# Side-chain swaps in a minibinder against an FMN reductase-like protein

The target was an NADPH-dependent FMN reductase-like domain-containing protein from Gammaproteobacteria.

Target sequence: MQAMRDALLDGAGAPEIDDVEARALSPFDAAPEDVLAAEALILMTPENLGYMSGALKDFFDRSYYPCLERTQGKPYALVIRAGTDGTGTRRGVETIVTGLRWRAIQEPLICRGEWRPEFVDQCRELGMLVAAGLEAGVF

Starting binder, the first reference: SKEFRKVLFLIRVLSKYIDGARLFRTLQRRYGPRLTDDEVNSIGSDFSFSSDEDALYVKTKDGTVRFAKESIVRR

Predicted structure:
């Protein structure tokens, strides 16, 4: 997970992009104010017992109602690191963000199975996509 | 120029994920005034090369607009 997070930040920090600042926060440390201040979000979770991490769920439990009807249309991307499937985790996150009316930038990035170095490259590309979209003003 | 390199980078990254007509209009509006005429003319060849050698296709509410590659000067 840390290598994937670092890759997201690296992609978002591409030298051609100079009007976007990316920051990584633990879900335990993130607050509704961070959501309101951000122009886009990248949500990243492992699949734990067929669902999102306890940390991400804690963030949503604290943030859902303070963000409701104040963050509609917020662009987001979702990254899931799953052992086999990831669909339960995807469904769980999508149920919440649909209620918040956040807007998916693309299909979730689901990194399944045995660790592969390609997962790092995919995260770098996603970070780059999100930052580039903000820089260009297309989200 | 630096602005031209940024525009090419944004096209390369965003073109496969975002509607091409929206992307093209946004980039032209935001960065077009900062580019030389030669730079603006070369942007279309980057779009056309990724999906069609003959033309850049821009989808709008009213349909698809085709810009022939020969009308976009290659230097």
């Amino acid at each position: 997970m840390q290598a994937m997070r670092d890759a997201l930040l690296d992609g978002a920090g591409a030298p051609e992009i100079d009007d976007v600042e990316a920051r990584a926060l633990s879900p335990f440390d993130a607050a509704p104010e961070d959501v309101l201040a951000a122009e886009a979000l990248i949500l990243m979770t492992p699949e734990n017992l067929g669902y999102m991490s306890g940390a991400l769920k804690d963030f949503f439990d604290r943030s859902y109602y303070p963000c409701l009807e104040r963050t509609q249309g917020k662009p987001y991307a979702l990254v899931i690191r799953a052992g086999t499937d990831g669909t339960g985790t995807r469904r769980g996150v999508e149920t919440i963000v649909t209620g918040l009316r956040w807007r998916a930038i693309q299909e979730p990035l689901i990194c399944r199975g045995e660790w592969r170095p390609e997962f790092v490259d995919q995260c770098r590309e996603l970070g780059m996509l999100v930052a580039a979209g903000l820089e260009a003003g297309v989200f | 120029s630096k602005e031209f390199r940024k525009v090419l980078f944004l096209i390369r990254v965003l073109s496969k994920y975002i509607d091409g007509a929206r992307l093209f209009r946004t980039l032209q509006r935001r960065y077009g005034p900062r580019l030389t005429d030669d730079e603006v003319n070369s942007i279309g060849s980057d779009f056309s090369f990724s999906s069609d050698e003959d033309a850049l296709y821009v989808k709008t509410k009213d349909g698809t607009v085709r810009f022939a590659k020969e009308s976009i000067v290659r230097r």

Nothing here was measured at the bench; structures and binding outcomes alike are predictions.

## 1. L10N and Y17N

On binder helix 1, L10 lay against target A132, E135 and A136, while Y17 covered target L129 and hydrogen-bonded to E125. When both became asparagine, predicted binding declined. The mutant could not be placed reliably. Short polar side chains probably suited this largely nonpolar surface poorly, though neither swap could be singled out.

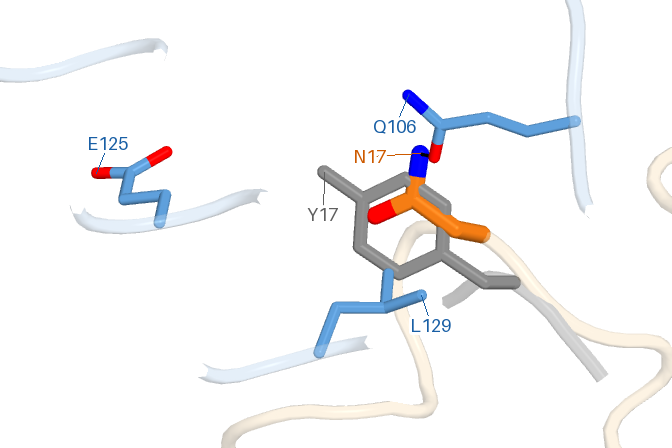
Y17N near target Q106, E125 and L129, with the old side chain gray, the new one orange and target residues blue. Throughout, dashed lines are the polar contacts of just the one model drawn; some don't hold up in repeat predictions, and the text doesn't count them.

## 2. K6S

K6, on binder helix 1, formed salt bridges with target D18 and E135. Modelled binding for K6S seemed weaker than for the reference. No dependable pose emerged, but serine presumably lacked the charge and reach to engage those carboxylates.

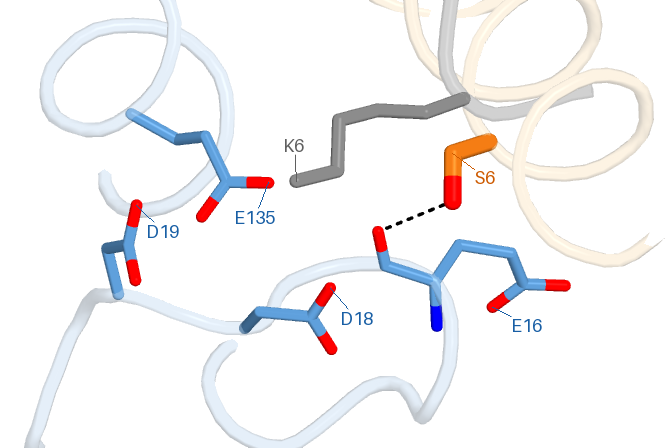
K6S with target E16, D18, D19 and E135.

## 3. K16D

Farther along that helix, K16 paired with target E125. The prediction for K16D was a probable wash, so the reference stayed. Aspartate made no lasting target contact, suggesting that this salt bridge had contributed little.

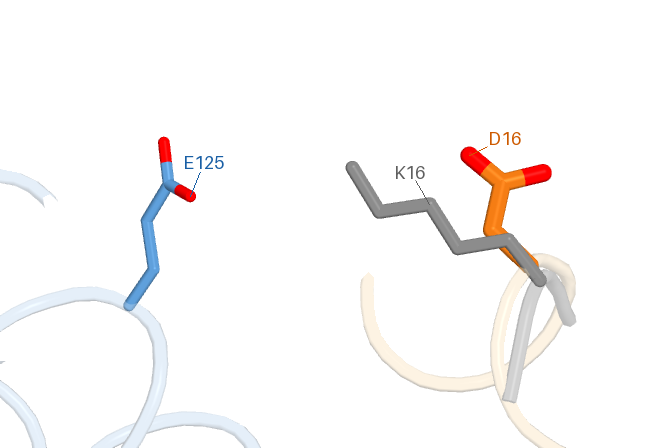
K16D with target E125.

## 4. L10K and K16Y

This mutant replaced binder L10, which rested on target A132, E135 and A136, and binder K16, the partner of target E125. With both swaps introduced, computed binding fell, and the pose was uncertain. Since position 16 had tolerated aspartate, the likelier cause was a charge at the nonpolar L10 site.

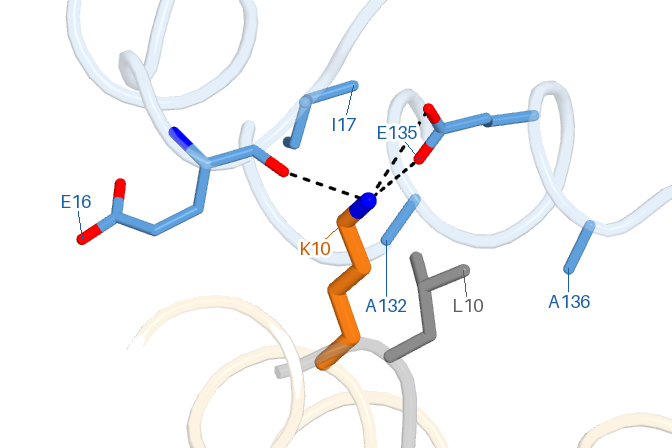
L10K with target E16, I17, A132, E135 and A136.

## 5. V13M

V13, on binder helix 1, sat against target M128 and A132. Predicted affinity for V13M appeared lower than for the reference. The model settled on no clear arrangement; methionine may have been too long for the space between the helices.

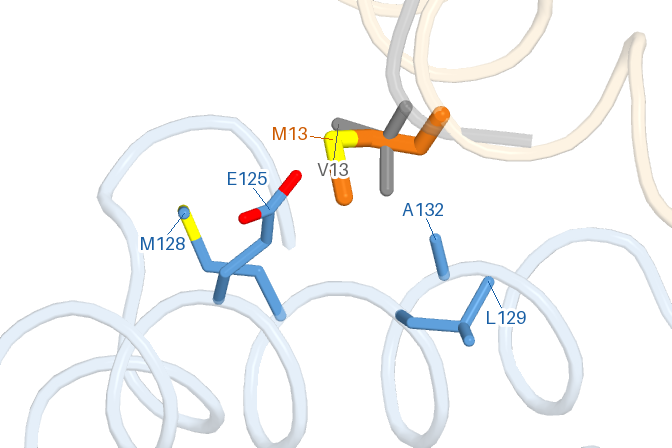
V13M with target E125, M128, L129 and A132.

## 6. P33L

P33, in the loop after binder helix 2, had no persistent contact with the target. P33L was predicted to be a large improvement and became the reference.

The leucine did not engage the target either. Elsewhere, binder T26 gained packing against target G137 and binder R74 a salt bridge to target D19, while binder Y31 lost its hydrogen bond to the target E135 backbone. Removing proline may have let the loop and helix settle differently, but no direct contact explained the gain.

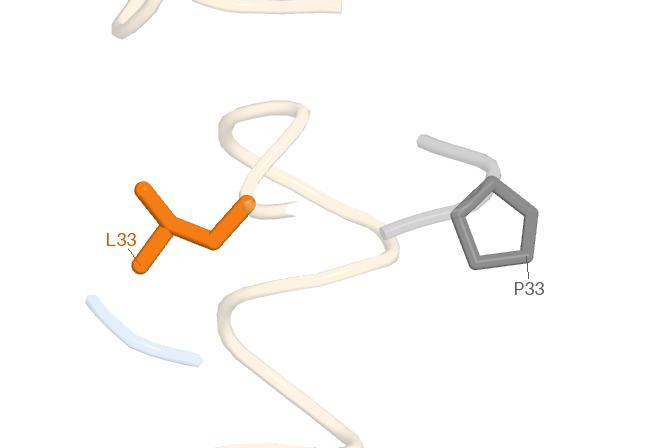
P33L, with the old binder overlaid on the new pose and no target residue near enough to draw.

## 7. R5E and V65L

Binder R5, on helix 1, only grazed target E16, and binder V65, on strand 3, had no regular target partner. When R5E and V65L entered the reference, predicted binding improved, and both were kept. Neither new residue held a target contact, leaving the cause and each swap's share unexplained.

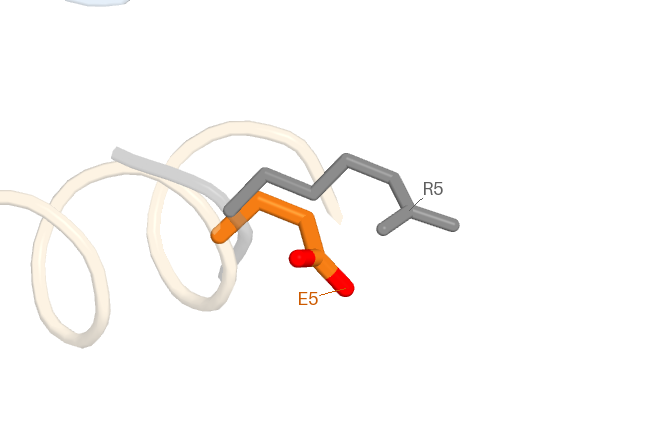
R5E, with no target residue close enough to show.

## 8. L14F and R22K

L14, on binder helix 1, lay over target A132 and G133. R22, on binder helix 2, hydrogen-bonded to the target V138 backbone, near the like charge of target R103. Modelled binding for the double mutant seemed far weaker than for the reference.

Phenylalanine additionally reached target L129 and V138, and lysine kept the hydrogen bond. However, binder K2 and K6 lost salt bridges to target D18 and D19, respectively. The bulky ring may have shifted helix 1, although R22K could also have contributed.

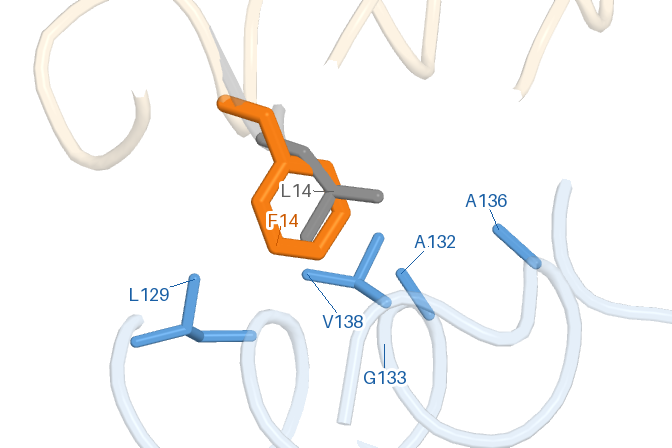
L14F with target L129, A132, G133, A136 and V138.

## 9. K6L and L27S

Binder K6 now bridged target D18, D19 and E135, while L27, on binder helix 2, brushed target A136. The computed verdict on K6L with L27S was a probable impairment. Leucine still lay against target E135, which gained binder Y31 and R74 as partners, but the K6 salt bridges were gone. As with K6S, losing the positive charge was a plausible cause.

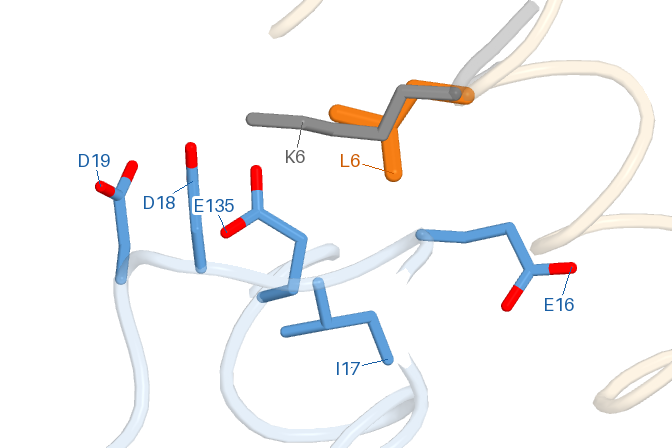
K6L with target E16, I17, D18, D19 and E135.

## 10. F9R and R22V

F9, on binder helix 1, nestled against target E16, I17 and M128, and binder R22 held the target V138 backbone. When both swaps were made, predicted binding dropped sharply. The new arginine formed a salt bridge with E16 but left I17 and M128, and valine lost the backbone hydrogen bond. An ion pair apparently could not repay those combined losses.

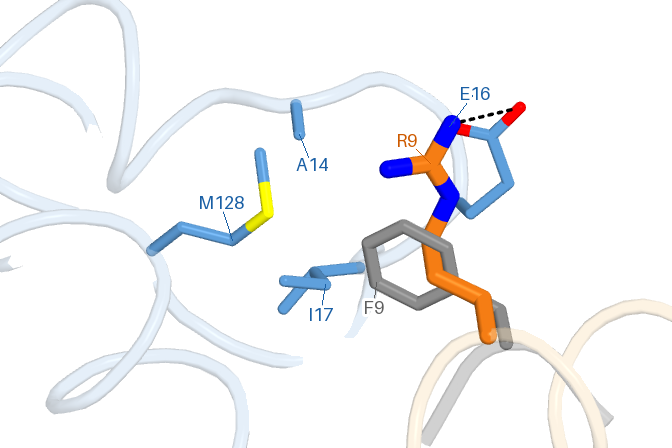
F9R with target A14, E16, I17 and M128.

## 11. L14E and K16E

Binder L14 covered target A132 and G133, while binder K16 by now only skimmed target E125. With glutamate at both positions, expected affinity was far below that of the reference. No trustworthy pose was found. Given the neutral K16D result, putting a carboxylate at the nonpolar L14 site was the stronger suspect.

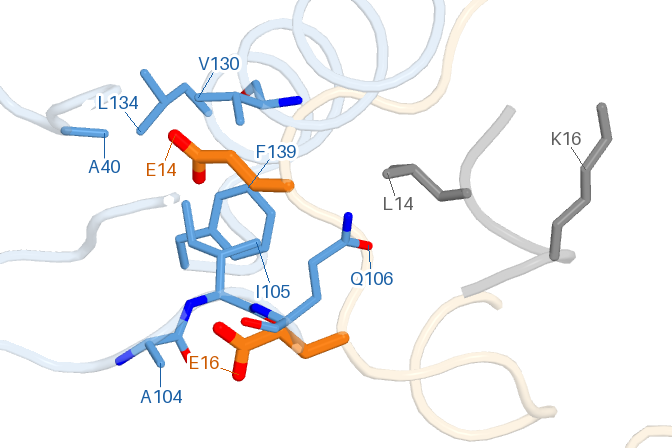
L14E and K16E overlaid on the earlier design's pose, with target residues including Q106, V130, L134 and F139.

## 12. V13A

Binder V13 still touched target M128 and A132. V13A came out of the calculation as a probable impairment. Alanine kept M128 but no longer reached A132. Together with V13M, this suggested a site sized for valine.

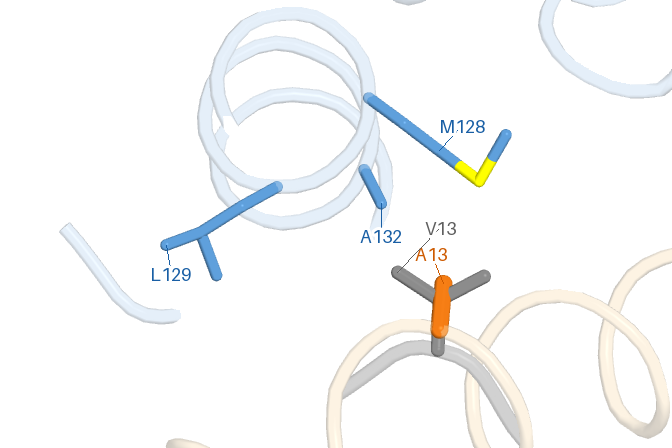
V13A with target M128, L129 and A132.

## 13. F9N and K16R

Binder F9 spanned target E16, I17 and M128, whereas binder K16 scarcely met target E125. On introducing F9N and K16R, modelled binding declined steeply. The complex was too uncertain to read, but loss of the aromatic ring seemed a likelier cause than the conservative swap at position 16.

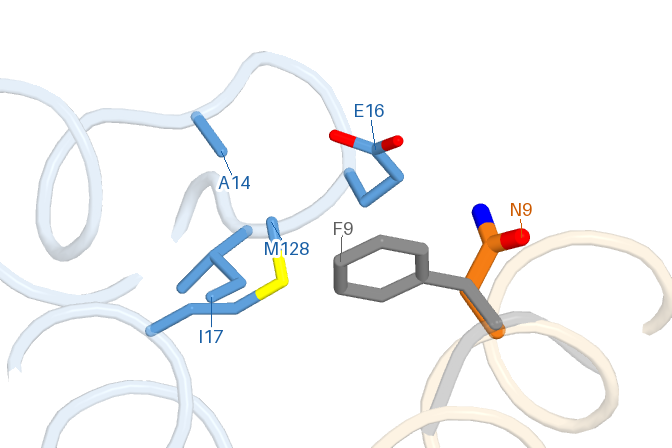
F9N with target A14, E16, I17 and M128.

## 14. F9L and Y17A

These swaps replaced two binder rings: F9, against target E16, I17 and M128, and Y17, against target E125 and L129. Predicted binding looked weaker than for the reference. Leucine retained E16 and I17 but missed M128, while alanine retained L129 but lost both packing and hydrogen bonding with E125. The smaller side chains probably covered the surface less well, despite new contacts elsewhere.

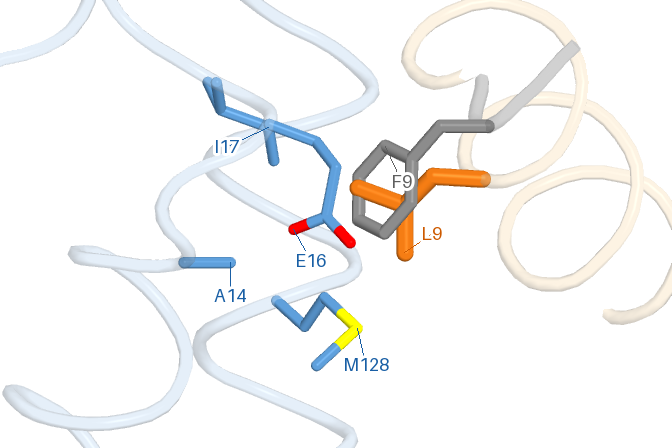
F9L with target A14, E16, I17 and M128.

## 15. T26A and L27F

On binder helix 2, T26 touched target G137 and V138, and L27 lightly met target A136. T26A with L27F was modelled as a probable improvement and became the reference.

Alanine kept only V138, and phenylalanine remained marginal at A136. Binder R22, however, now leaned on target V138, and binder R29 hydrogen-bonded to the target G137 backbone. The pair may have seated helix 2 better against the target's tail; neither swap was tested alone.

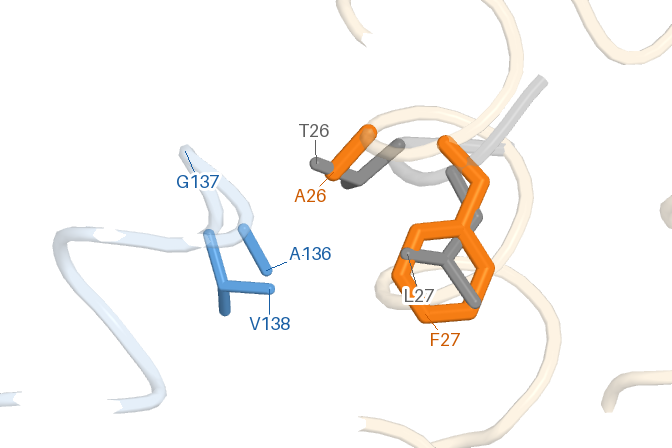
T26A and L27F with target A136, G137 and V138.

## 16. L10M and I18Q

Binder L10 contacted target A132, E135 and A136, and I18, in the loop after binder helix 1, contacted target V138 and F139. With L10M and I18Q in place, computed binding fell greatly. Methionine lost A136 and glutamine lost F139, while binder R30 gave up its hydrogen bond to the target L134 backbone. Poorer hydrophobic fit at either site could have been responsible.

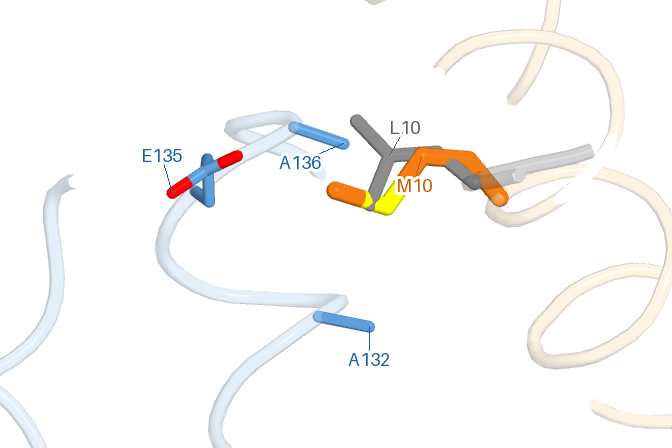
L10M with target A132, E135 and A136.

## 17. F9Q

Here binder F9, lying against target E16, I17 and M128, was swapped alone. Predicted affinity for F9Q seemed far lower than for the reference. Glutamine kept only E16. Every position 9 mutant had fared worse, consistent with a need for a large nonpolar group reaching both I17 and M128.

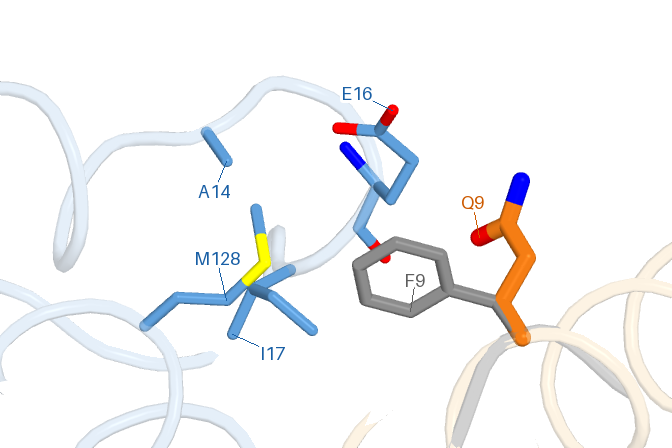
F9Q with target A14, E16, I17 and M128.

## The resulting design and what the target favored

The best design was mutant 15, carrying R5E, T26A, L27F, P33L and V65L. It was predicted to bind far better than the starting binder.

Final sequence: SKEFEKVLFLIRVLSKYIDGARLFRAFQRRYGLRLTDDEVNSIGSDFSFSSDEDALYVKTKDGTLRFAKESIVRR

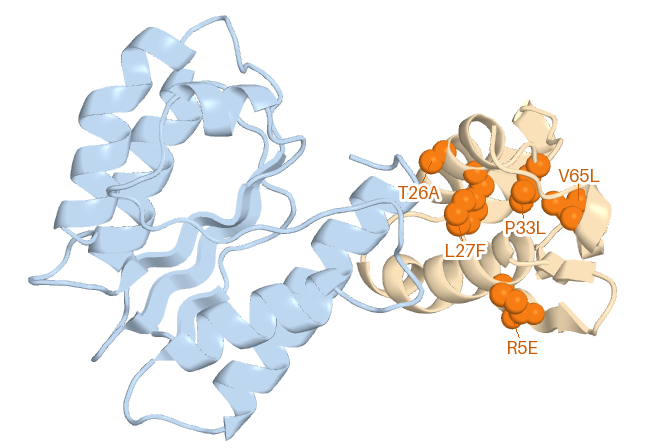
The final complex, with the target pale blue, the binder pale orange and side chains that differ from the start as orange spheres.

The predictions favored a closely fitted hydrophobic face on binder helix 1: an aromatic F9 against target I17 and M128, leucines at 10 and 14 around target A132, and a compact V13. Binder Y17 and I18 extended that face to target L129 and F139, though both were tested only in paired swaps. Positive charge was preferred at binder position 6, facing target D18, D19 and E135, but appeared dispensable at 16.

On binder helix 2, the favored design used R22, R29, R30 and Y31 to hydrogen-bond to the target backbone between L134 and V138. The predicted gains came from swaps at the rim or outside the interface, most clearly P33L. The models argued for keeping the central face intact, and against making its nonpolar residues polar, smaller or bulkier, or removing the charge of K6.